# Designing a minibinder for a flavodoxin-like domain

How can a small helical protein grip a surface that mixes aromatic rings with polar loops and acidic side chains? Rings call for nonpolar cover, while buried polar groups need partners to replace the water they lose. This is the problem posed by our target, a flavodoxin-like domain-containing protein from Secundilactobacillus.

Target sequence: MTAKNLIAFYSWSGNTEALATAISHLTDSDVYEIKVPADTFSDDMYATSDIAKQQLANNQLPSLSGQVPDVSQYEHVFVGGPTWSGAPSTPVLRFLNAIKDSPVTLIPFYTHAGTAGGYEQAFAKAAAQSHVLKGFGTSGYGVGHAESQVKAWLNRIGID

Starting binder, 64 residues: MKYPFPKTEEDYEELEKIHEEFIELYSEELEKGIDPFEVLDEFVKEKNIAPSYKDLLARLFFGW

Computed backbone of the complex, before any changes:
């Protein structure tokens, strides 16, 4: 039996995973971790930033490990990741491309360095023909205390 | 904080205050999409923080 929603997330060091967990506690959702092959990124954050910038410059998003779930049966698909260069992370971009032919209502969530910036605009651009609701972003420090804010956000966008 | 990796609640509270200062000083740059790594490099220079702490601060501040 499929839940009402899907939570799909990529997390490099655990911050976005913690946010995905908070959302999962408050919603009827299946959880899918967006994974990439082990050698895709570095253990060094600066090196990972350079790799991601090269992926974007070369128009070569990373491969995803495992099979992307069929999103067509979900009422909503939460899609989350860290904020990389003011935009969705490259694994999230690859996931959005993989589901582009199955239009669905998408809801971004993201962790950032202190400000959302243009993340939601960049997400909506990458979401192609899917409908995008207002997302939720928080800092890495904020994620540990975000549950009441997540609950309020879910209520504002109509998710029970 | 000029010492080893944080271990106590007080250490984490100090890092939170430093993170708030980082955001206050550079919020406009971050909002415009300037690379947080470049902003952090300037921040550690301005605060005379040892460059060896840059990876720790990036991991704590950037939400990755």
């Amino acid at each position: 039996m499929t839940a009402k929603n899907l939570i799909a997330f990529y997390s490099w060091s655990g911050n976005t995973e913690a946010l995905a967990t908070a959302i999962s506690h408050l919603t009827d959702s299946d959880v899918y971790e967006i994974k990439v092959p082990a050698d895709t990124f570095s253990d060094d954050m600066y090196a990972t930033s350079d790799i991601a910038k090269q992926q974007l410059a070369n128009n070569q998003l990373p491969s995803l490990s495992g099979q992307v779930p069929d999103v067509s049966q979900y009422e909503h698909v939460f899609v989350g990741g860290p904020t990389w260069s003011g935009a969705p992370s490259t694994p999230v971009l690859r996931f959005l491309n993989a589901i582009k032919d199955s239009p669905v209502t998408l809801i971004p969530f993201y962790t950032h360095a202190g400000t959302a910036g243009g993340y939601e605009q960049a997400f909506a651009k990458a979401a192609a023909q899917s409908h995008v609701l207002k997302g939720f972003g928080t800092s890495g420090y904020g994620v540990g205390h975000a549950e009441s804010q997540v609950k309020a956000w879910l209520n504002r966008i109509g998710i029970d | 904080m000029k010492y080893p990796f944080p271990k106590t609640e007080e250490d984490y509270e100090e890092l939170e205050k430093i993170h708030e200062e980082f955001i206050e000083l550079y919020s406009e740059e971050l909002e415009k999409g300037i690379d947080p790594f470049e902003v952090l490099d300037e921040f550690v220079k301005e605060k005379n923080i040892a460059p060896s702490y840059k990876d720790l601060l990036a991991r704590l501040f950037f939400g990755w």

Nothing here is measured: all structures and effects on binding are computed predictions. Mutations are made to the working design, the best binder so far. Target residues are identified as such; all others belong to the binder.

## Design 1: P36E/D55N

Pro36, in helix 2, has no lasting partner, and Asp55, in helix 3, lies near the like-charged target Asp44. After P36E/D55N, is the binder predicted to attach better?

Result: Yes, it is predicted to attach better, and this becomes the working design. Glu36 hydrogen-bonds to the backbone of target Ser85, while Asn55 grazes target Asp44, Met45 and Tyr46. The added bond may help, as may reduced repulsion, but their effects are not separated.

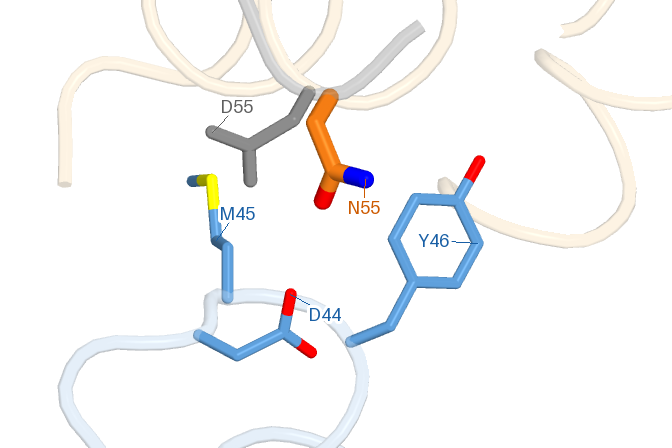
D55N beside target Asp44, Met45 and Tyr46, with the old side chain gray, the new one orange and target residues blue. Here and below, any dashes link polar atoms that lie close in one sampled model; the text goes by what most predictions agree on, which may be fewer bonds.

## Design 2: E31Y/D35Y/K54R/R59Y

Glu31 hydrogen-bonds to target Thr115, and Asp35 forms a salt bridge with target Lys53. Lys54 and Arg59 rest against target Tyr46 and Trp12, respectively. What do these mutations do to binding?

Result: They weaken predicted binding and are discarded. Arg54 keeps its partner, Tyr31 and Tyr59 shift to target Gly117 and Ser13, and Tyr35 disengages. The rings probably fail to repay the lost polar interactions.

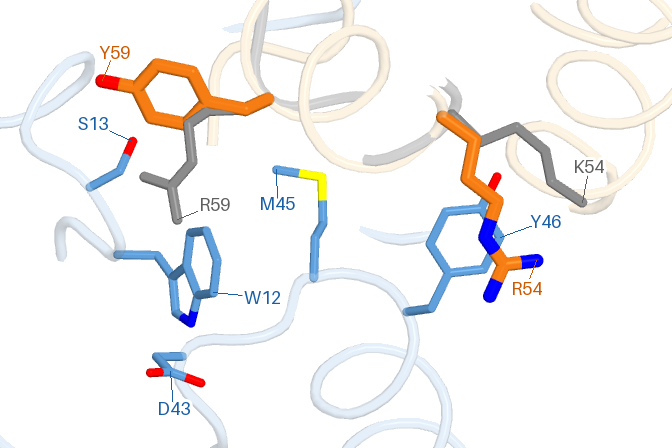
R59Y and K54R with target Trp12, Ser13 and Tyr46.

## Design 3: H19S/F62I

His19, in helix 1, bonds to the backbone of target Ala113 and leans on target Tyr141. Phe62, in helix 3, covers target Met45. What is the binding outcome of H19S/F62I?

Result: A predicted reduction, so neither is kept. Both packing partners remain and Ile62 gains a backbone bond to target Ala113, but Ser19 lacks the histidine's bond, and Trp64 loses its backbone bond to target Trp12. The smaller side chains may seat the binder less snugly.

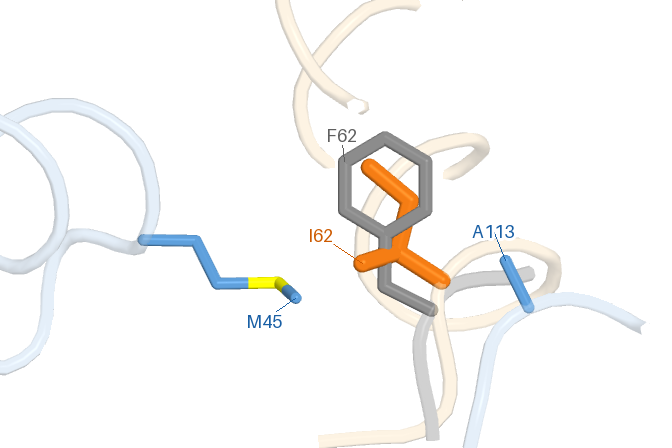
F62I with target Met45 and Ala113.

## Design 4: I23V/N55D

Ile23, in helix 1, sits against target Gly114, and Asn55 skims target Asp44 through Tyr46. Is the I23V/N55D variant a stronger binder than the working design?

Result: No, it is predicted to be equivalent and is set aside. Val23 preserves the contact, and Asp55 again puts a negative charge near target Asp44. Either both changes matter little or they offset each other.

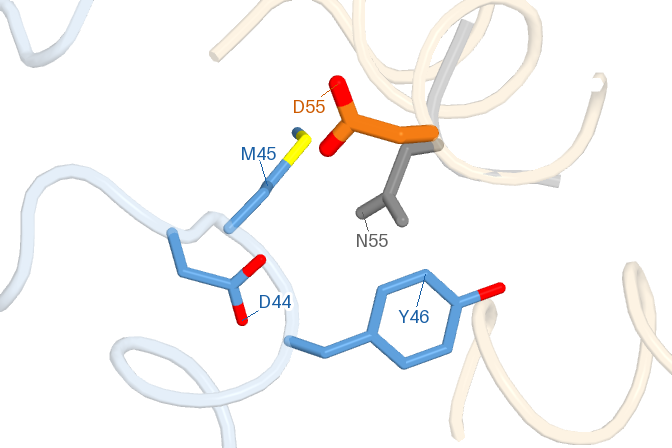
N55D with target Asp44, Met45 and Tyr46.

## Design 5: E16W/I23S/L40F/W64S

Glu16 meets target Tyr141, Ile23 meets target Gly114, and Leu40 brushes target Tyr46. The terminal Trp64 nestles among target Trp12, Met45, Thr48, Ser49, Pro82 and Trp84. Does the binder attach better after these mutations?

Result: No, it attaches far less well in the model, and all are dropped. Trp16 and Phe40 lie against the target's tyrosines, and both serines form hydrogen bonds. Yet of Trp64's packing partners, Ser64 retains only target Pro82. Emptying that aromatic pocket is the likeliest cause, though W64S is not tested alone.

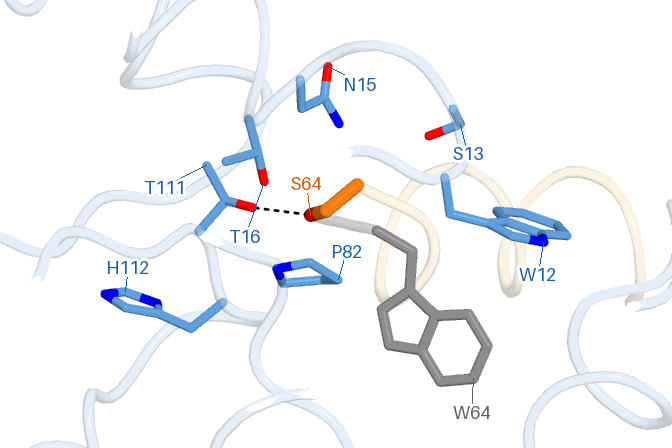
W64S with target Trp12, Ser13, Asn15, Thr16, Pro82 and Thr111.

## Design 6: N55D/L60F

In helix 3, Asn55 lightly contacts target Asp44 through Tyr46, and Leu60 just reaches target Tyr141. What does N55D/L60F do to binding?

Result: Nothing notable; predicted binding holds steady and the working design stays. Phe60 settles against target Tyr141, while Asp55 faces the charge of target Asp44. A small gain could be cancelling a small cost.

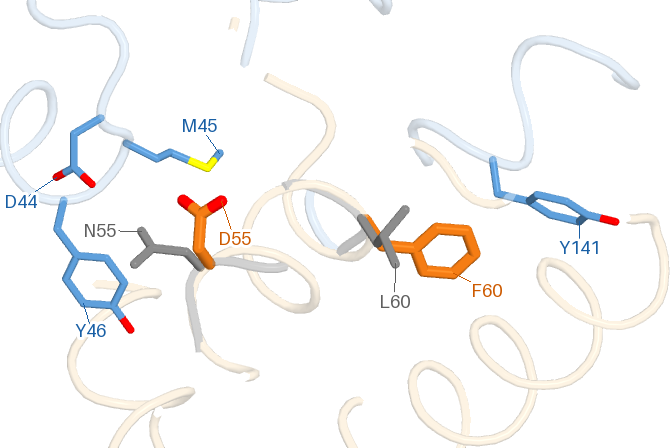
N55D and L60F with target Asp44, Tyr46 and Tyr141.

## Design 7: I23V/E31D

Along helix 1, Ile23 contacts target Gly114 and Glu31 hydrogen-bonds to target Thr115. Each mutation removes one carbon. What is the outcome for binding?

Result: A predicted improvement, and both are carried forward. The existing contacts survive, and Asp31 also touches target Gly117 and bonds to its backbone. The shorter acid probably fits this loop better, although Val23 may contribute.

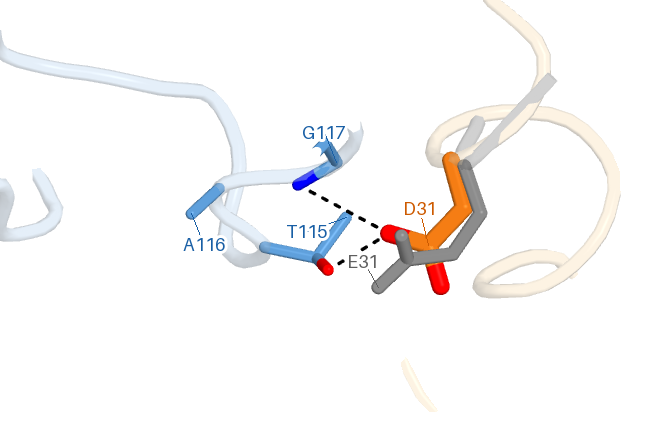
E31D with target Thr115, Ala116 and Gly117.

## Design 8: D31Y/G33Q/A58K/L60P

Asp31 bonds to target Thr115 and Gly117, and Leu60 now rests on target Tyr141. Gly33 skirts target Ser85 and Gly86, while Ala58 grazes target Met45. Is this variant stronger than the working design?

Result: No, it is predicted to be far weaker and is rejected. No reliable bound arrangement emerges, so contacts cannot explain the loss. Proline may disrupt helix 3, and tyrosine removes the acid that held the target loop.

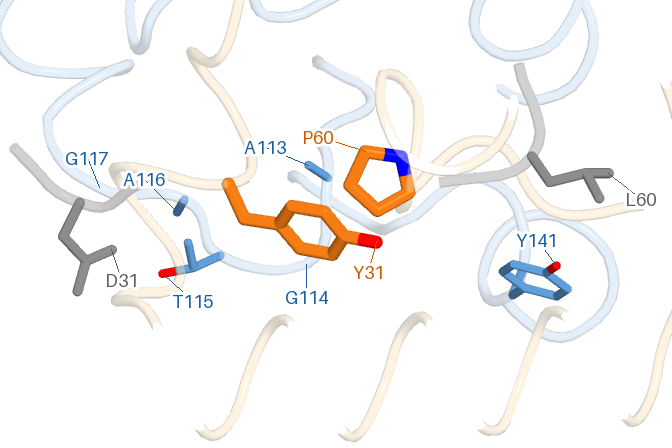
D31Y and L60P laid onto the earlier design's pose, with target Thr115, Gly117 and Tyr141.

## Design 9: S27K/D31E/E36P/N55D

Ser27 brushes target Thr115, Asp31 bonds to target Thr115 and Gly117, Glu36 bonds to target Ser85, and Asn55 lies against target Tyr46. Do these mutations make the binder attach better?

Result: No, it is expected to attach far less well, and none is kept. Lys27 finds no partner, Glu31 and Pro36 touch the target without hydrogen bonds, and Asp55 sits near target Asp44. Asp41 and Lys54 also release target Tyr46. Losing several polar anchors together plausibly explains the drop.

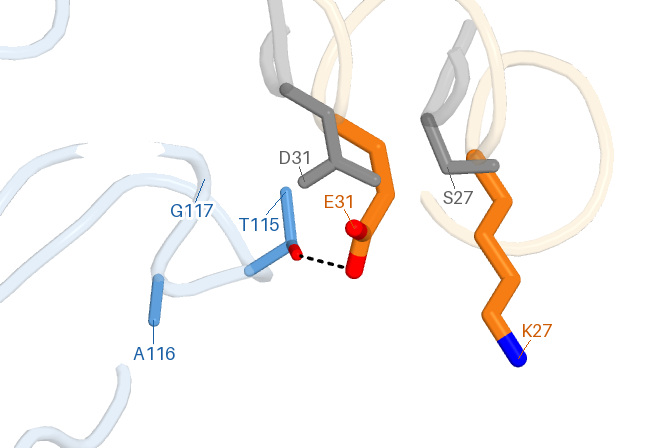
D31E and S27K with target Thr115, Ala116 and Gly117.

## Design 10: L15E/N55D/A58S/F62R

Leu15 skims target Tyr141 and Asn55 contacts target Tyr46. Phe62 and, more faintly, Ala58 touch target Met45. What do these mutations do to binding?

Result: They greatly weaken predicted binding and are discarded. The binder cannot be placed with confidence, so any reason is tentative. Charged arginine may be a poor cover for the target's nonpolar methionine.

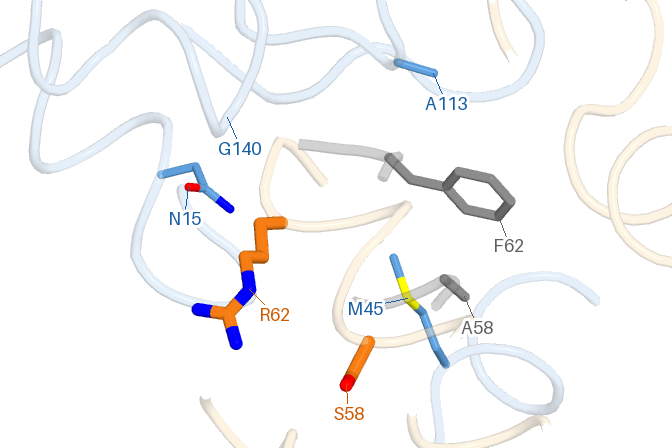
F62R and A58S laid onto the earlier design's pose, with target Asn15, Met45, Ala113 and Gly140.

## Design 11: S27Y/S52E/K54R/L60A

Ser27 just reaches target Thr115, and Ser52 has no regular partner. Lys54 leans on target Tyr46, and Leu60 on target Tyr141. What is the binding outcome?

Result: A computed improvement, giving a new working design. Tyr27 lies against target Thr115, Arg54 stays on target Tyr46, and Glu52 remains free. Ala60 scarcely reaches target Tyr141, and Asp31 loses its packing against target Gly117. The new ring's broader cover of the loop may outweigh these losses, but no mutation is isolated.

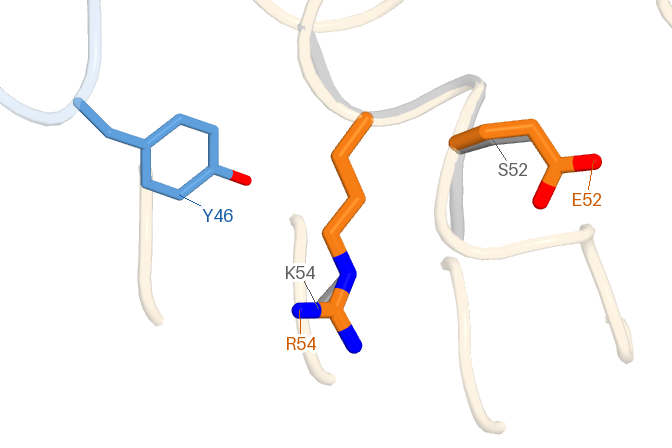
K54R and S52E with target Tyr46.

## Design 12: I18V/L25K

Ile18 and Leu25 lie in helix 1, neither in sustained contact with the target. Is the I18V/L25K variant a stronger binder than the working design?

Result: No, it is predicted to be weaker and is dropped. The replacements do not engage the target either, so contacts offer no explanation. The original nonpolar side chains might support the binder's own fold.

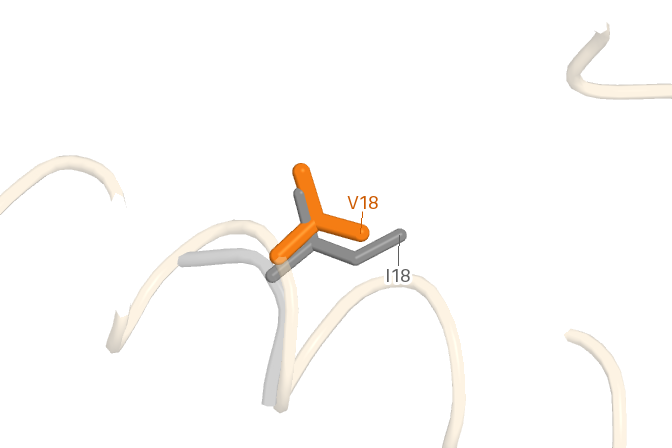
I18V, with no target residue close enough to draw.

## Design 13: E16K/Y27R/A60V/F62V

Glu16 and, marginally, Ala60 touch target Tyr141. Tyr27 covers target Thr115, and Phe62 covers target Met45. Does the binder attach better after these mutations?

Result: No, it attaches less well in the model, so the working design stands. Lys16 and Val60 meet target Tyr141, while Arg27 only grazes target Thr115. Val62 retains target Met45 and adds a backbone bond to target Ala113. Giving up both rings may cost more than the new contacts return.

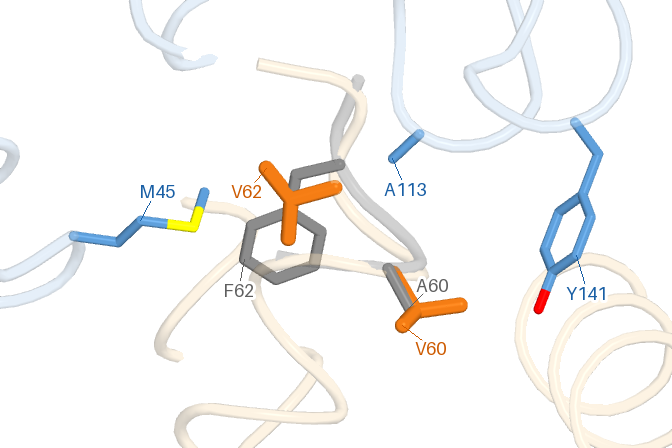
F62V and A60V with target Met45, Ala113 and Tyr141.

## Design 14: V23A/E36R/R54L/A58H

Val23 contacts target Gly114, Glu36 bonds to target Ser85, Arg54 rests on target Tyr46, and Ala58 brushes target Met45 and Tyr46. What do these mutations do to binding?

Result: They sharply weaken predicted binding, and none is retained. There is no trustworthy complex to inspect. Arginine cannot accept hydrogen bonds as Glu36 does, and histidine may crowd position 58, but both explanations are conjecture.

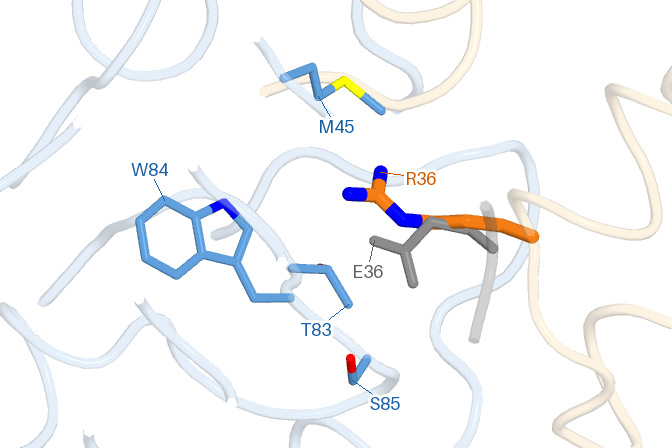
E36R with target Met45, Thr83, Trp84 and Ser85.

## Design 15: E36V/A60Q

Glu36 bonds to both the side chain and backbone of target Ser85, while Ala60 skims target Tyr141. What is the binding outcome of E36V/A60Q?

Result: A predicted reduction, so both are discarded. Val36 merely brushes target Ala113, and Gln60 gains a backbone bond to target Tyr141. Valine's side chain cannot hydrogen-bond, which suggests that losing the hold on target Ser85 is the main cost.

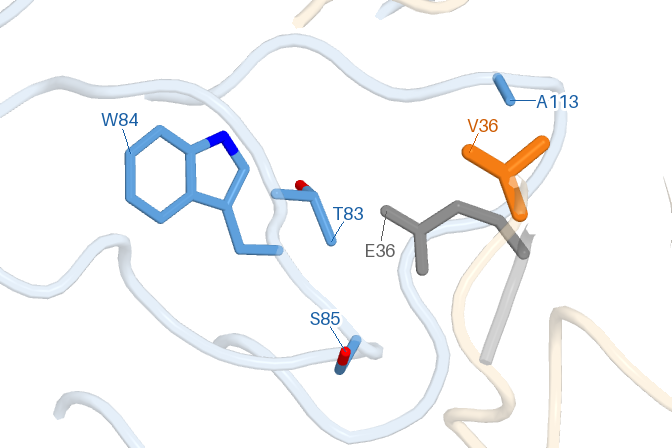
E36V with target Trp84, Ser85 and Ala113.

## Design 16: E14L/E24R

Glu14 and Glu24, in helix 1, have no stable partners on the target. Does the E14L/E24R variant bind more strongly than the working design?

Result: No, its predicted binding is equivalent, and it is not adopted. Leu14 and Arg24 also stay clear of the target, which probably explains why the change in charge is tolerated.

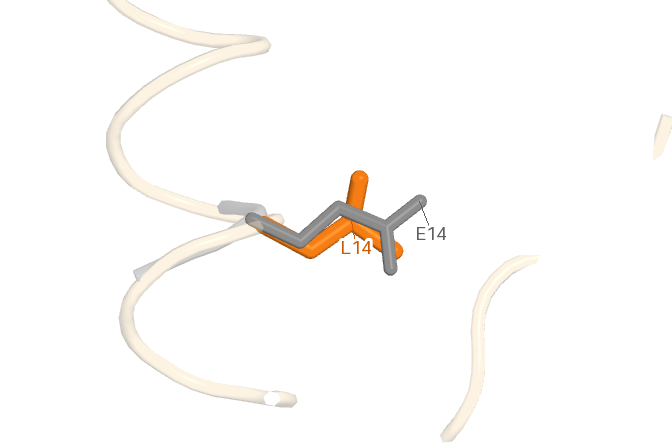
E14L, with no target residue near enough to show.

## Design 17: F5E/E24R

Neither Phe5, in the opening loop, nor Glu24 consistently touches the target. After F5E/E24R, does the binder attach better?

Result: No, it is predicted to attach about as before, and the working design is unchanged. Neither replacement finds a target partner, so these positions appear to matter little to the interface.

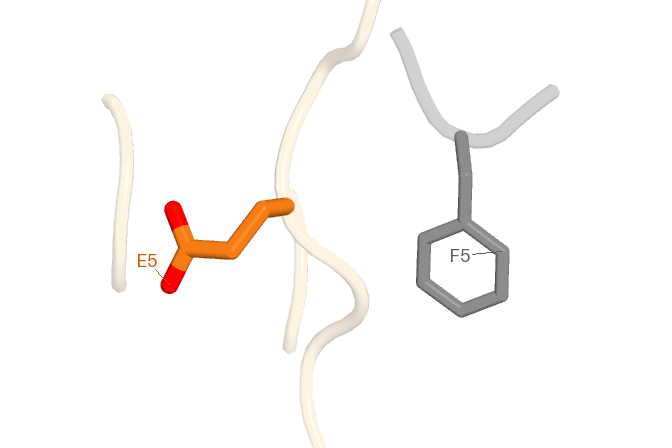
F5E, with the old binder laid onto the new pose and no target residue close enough to draw.

## Design 18: H19Y/G33H/D41Y/G63L

His19 engages target Ala113 and Tyr141, Gly33 skirts target Ser85 and Gly86, and Asp41 bonds to target Tyr46. The backbone of Gly63 bonds to target Thr111. What do these larger side chains do to binding?

Result: They greatly weaken modelled binding and are rejected. Tyr19 adds hydrogen bonds, and Leu63 presses against target Asn15, Thr111 and Ser139. However, His33 and Tyr41 lack partners, Tyr27 leaves target Thr115, and Asp31 loses its bonds. Added bulk may lever helix 1 away from the target loop.

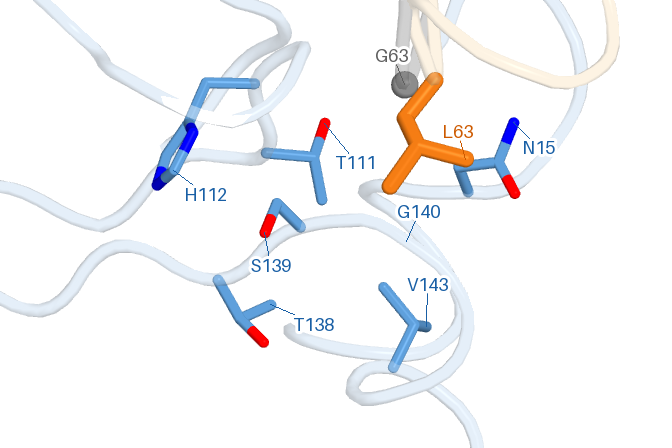
G63L with target Asn15, Thr111 and Ser139.

## Design 19: V39I/F62M

Val39, in helix 2, makes no lasting contact with the target, and Phe62 lies against target Met45. What is the binding outcome of V39I/F62M?

Result: A large predicted reduction, so neither is kept. Ile39 stays off the target and Met62 keeps target Met45, so local contacts do not explain it. Elsewhere, despite some new contacts, Asp31 loses its hydrogen bonds and Glu16 leaves target Tyr141. Altered packing may shift the helices.

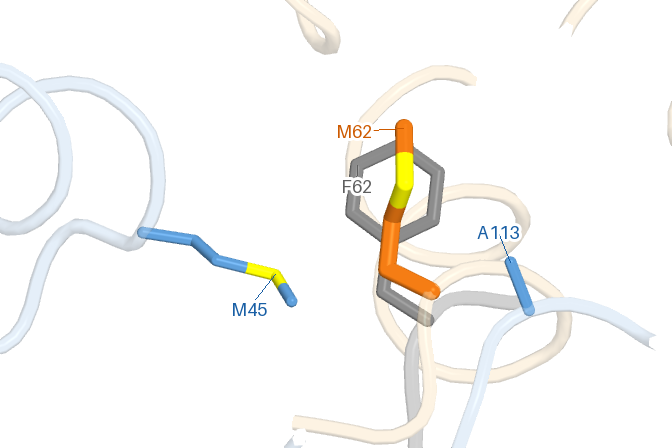
F62M with target Met45 and Ala113.

## What this target wants from a binder

The best overall is design 11, which differs from the start by I23V/S27Y/E31D/P36E/S52E/K54R/D55N/L60A. It is predicted to bind far better than the starting binder, with a confidently modelled interface.

Final sequence: MKYPFPKTEEDYEELEKIHEEFVELYYEELDKGIDEFEVLDEFVKEKNIAPEYRNLLARAFFGW

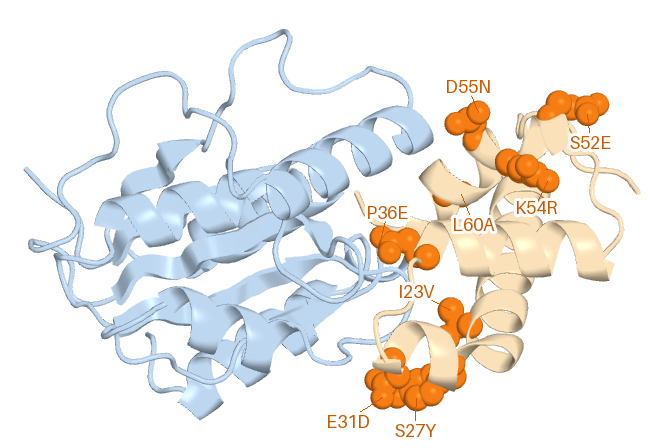
The final complex, with the target pale blue, the binder pale orange and side chains that differ from the start as orange spheres.

The predictions favor an aromatic core: Trp64 in the pocket lined by target Trp12 and Trp84, Phe62 on target Met45, and Phe37 across target Met45, Tyr46 and Ser49. Every design replacing Phe62 fares worse. Because mutations always come in groups, however, each position's role remains an inference.

Around that core, they favor well-placed polar groups: Asp31 for target Thr115 and Gly117, Glu36 for target Ser85, His19 for target Ala113, Asp35 for target Lys53 and Asp41 for target Tyr46. Val23 and Tyr27 cover target Gly114 and Thr115, while Arg54 and Arg59 lie against target Tyr46 and Trp12.

Positions 5, 14 and 24 appear tolerant, and position 60 needs no large side chain. The predictions argue against shrinking Trp64, enlarging Gly63, removing the acids at 31 and 36, or putting proline in helix 3. They also favor keeping nonpolar residues that may brace the binder, even where these do not touch the target.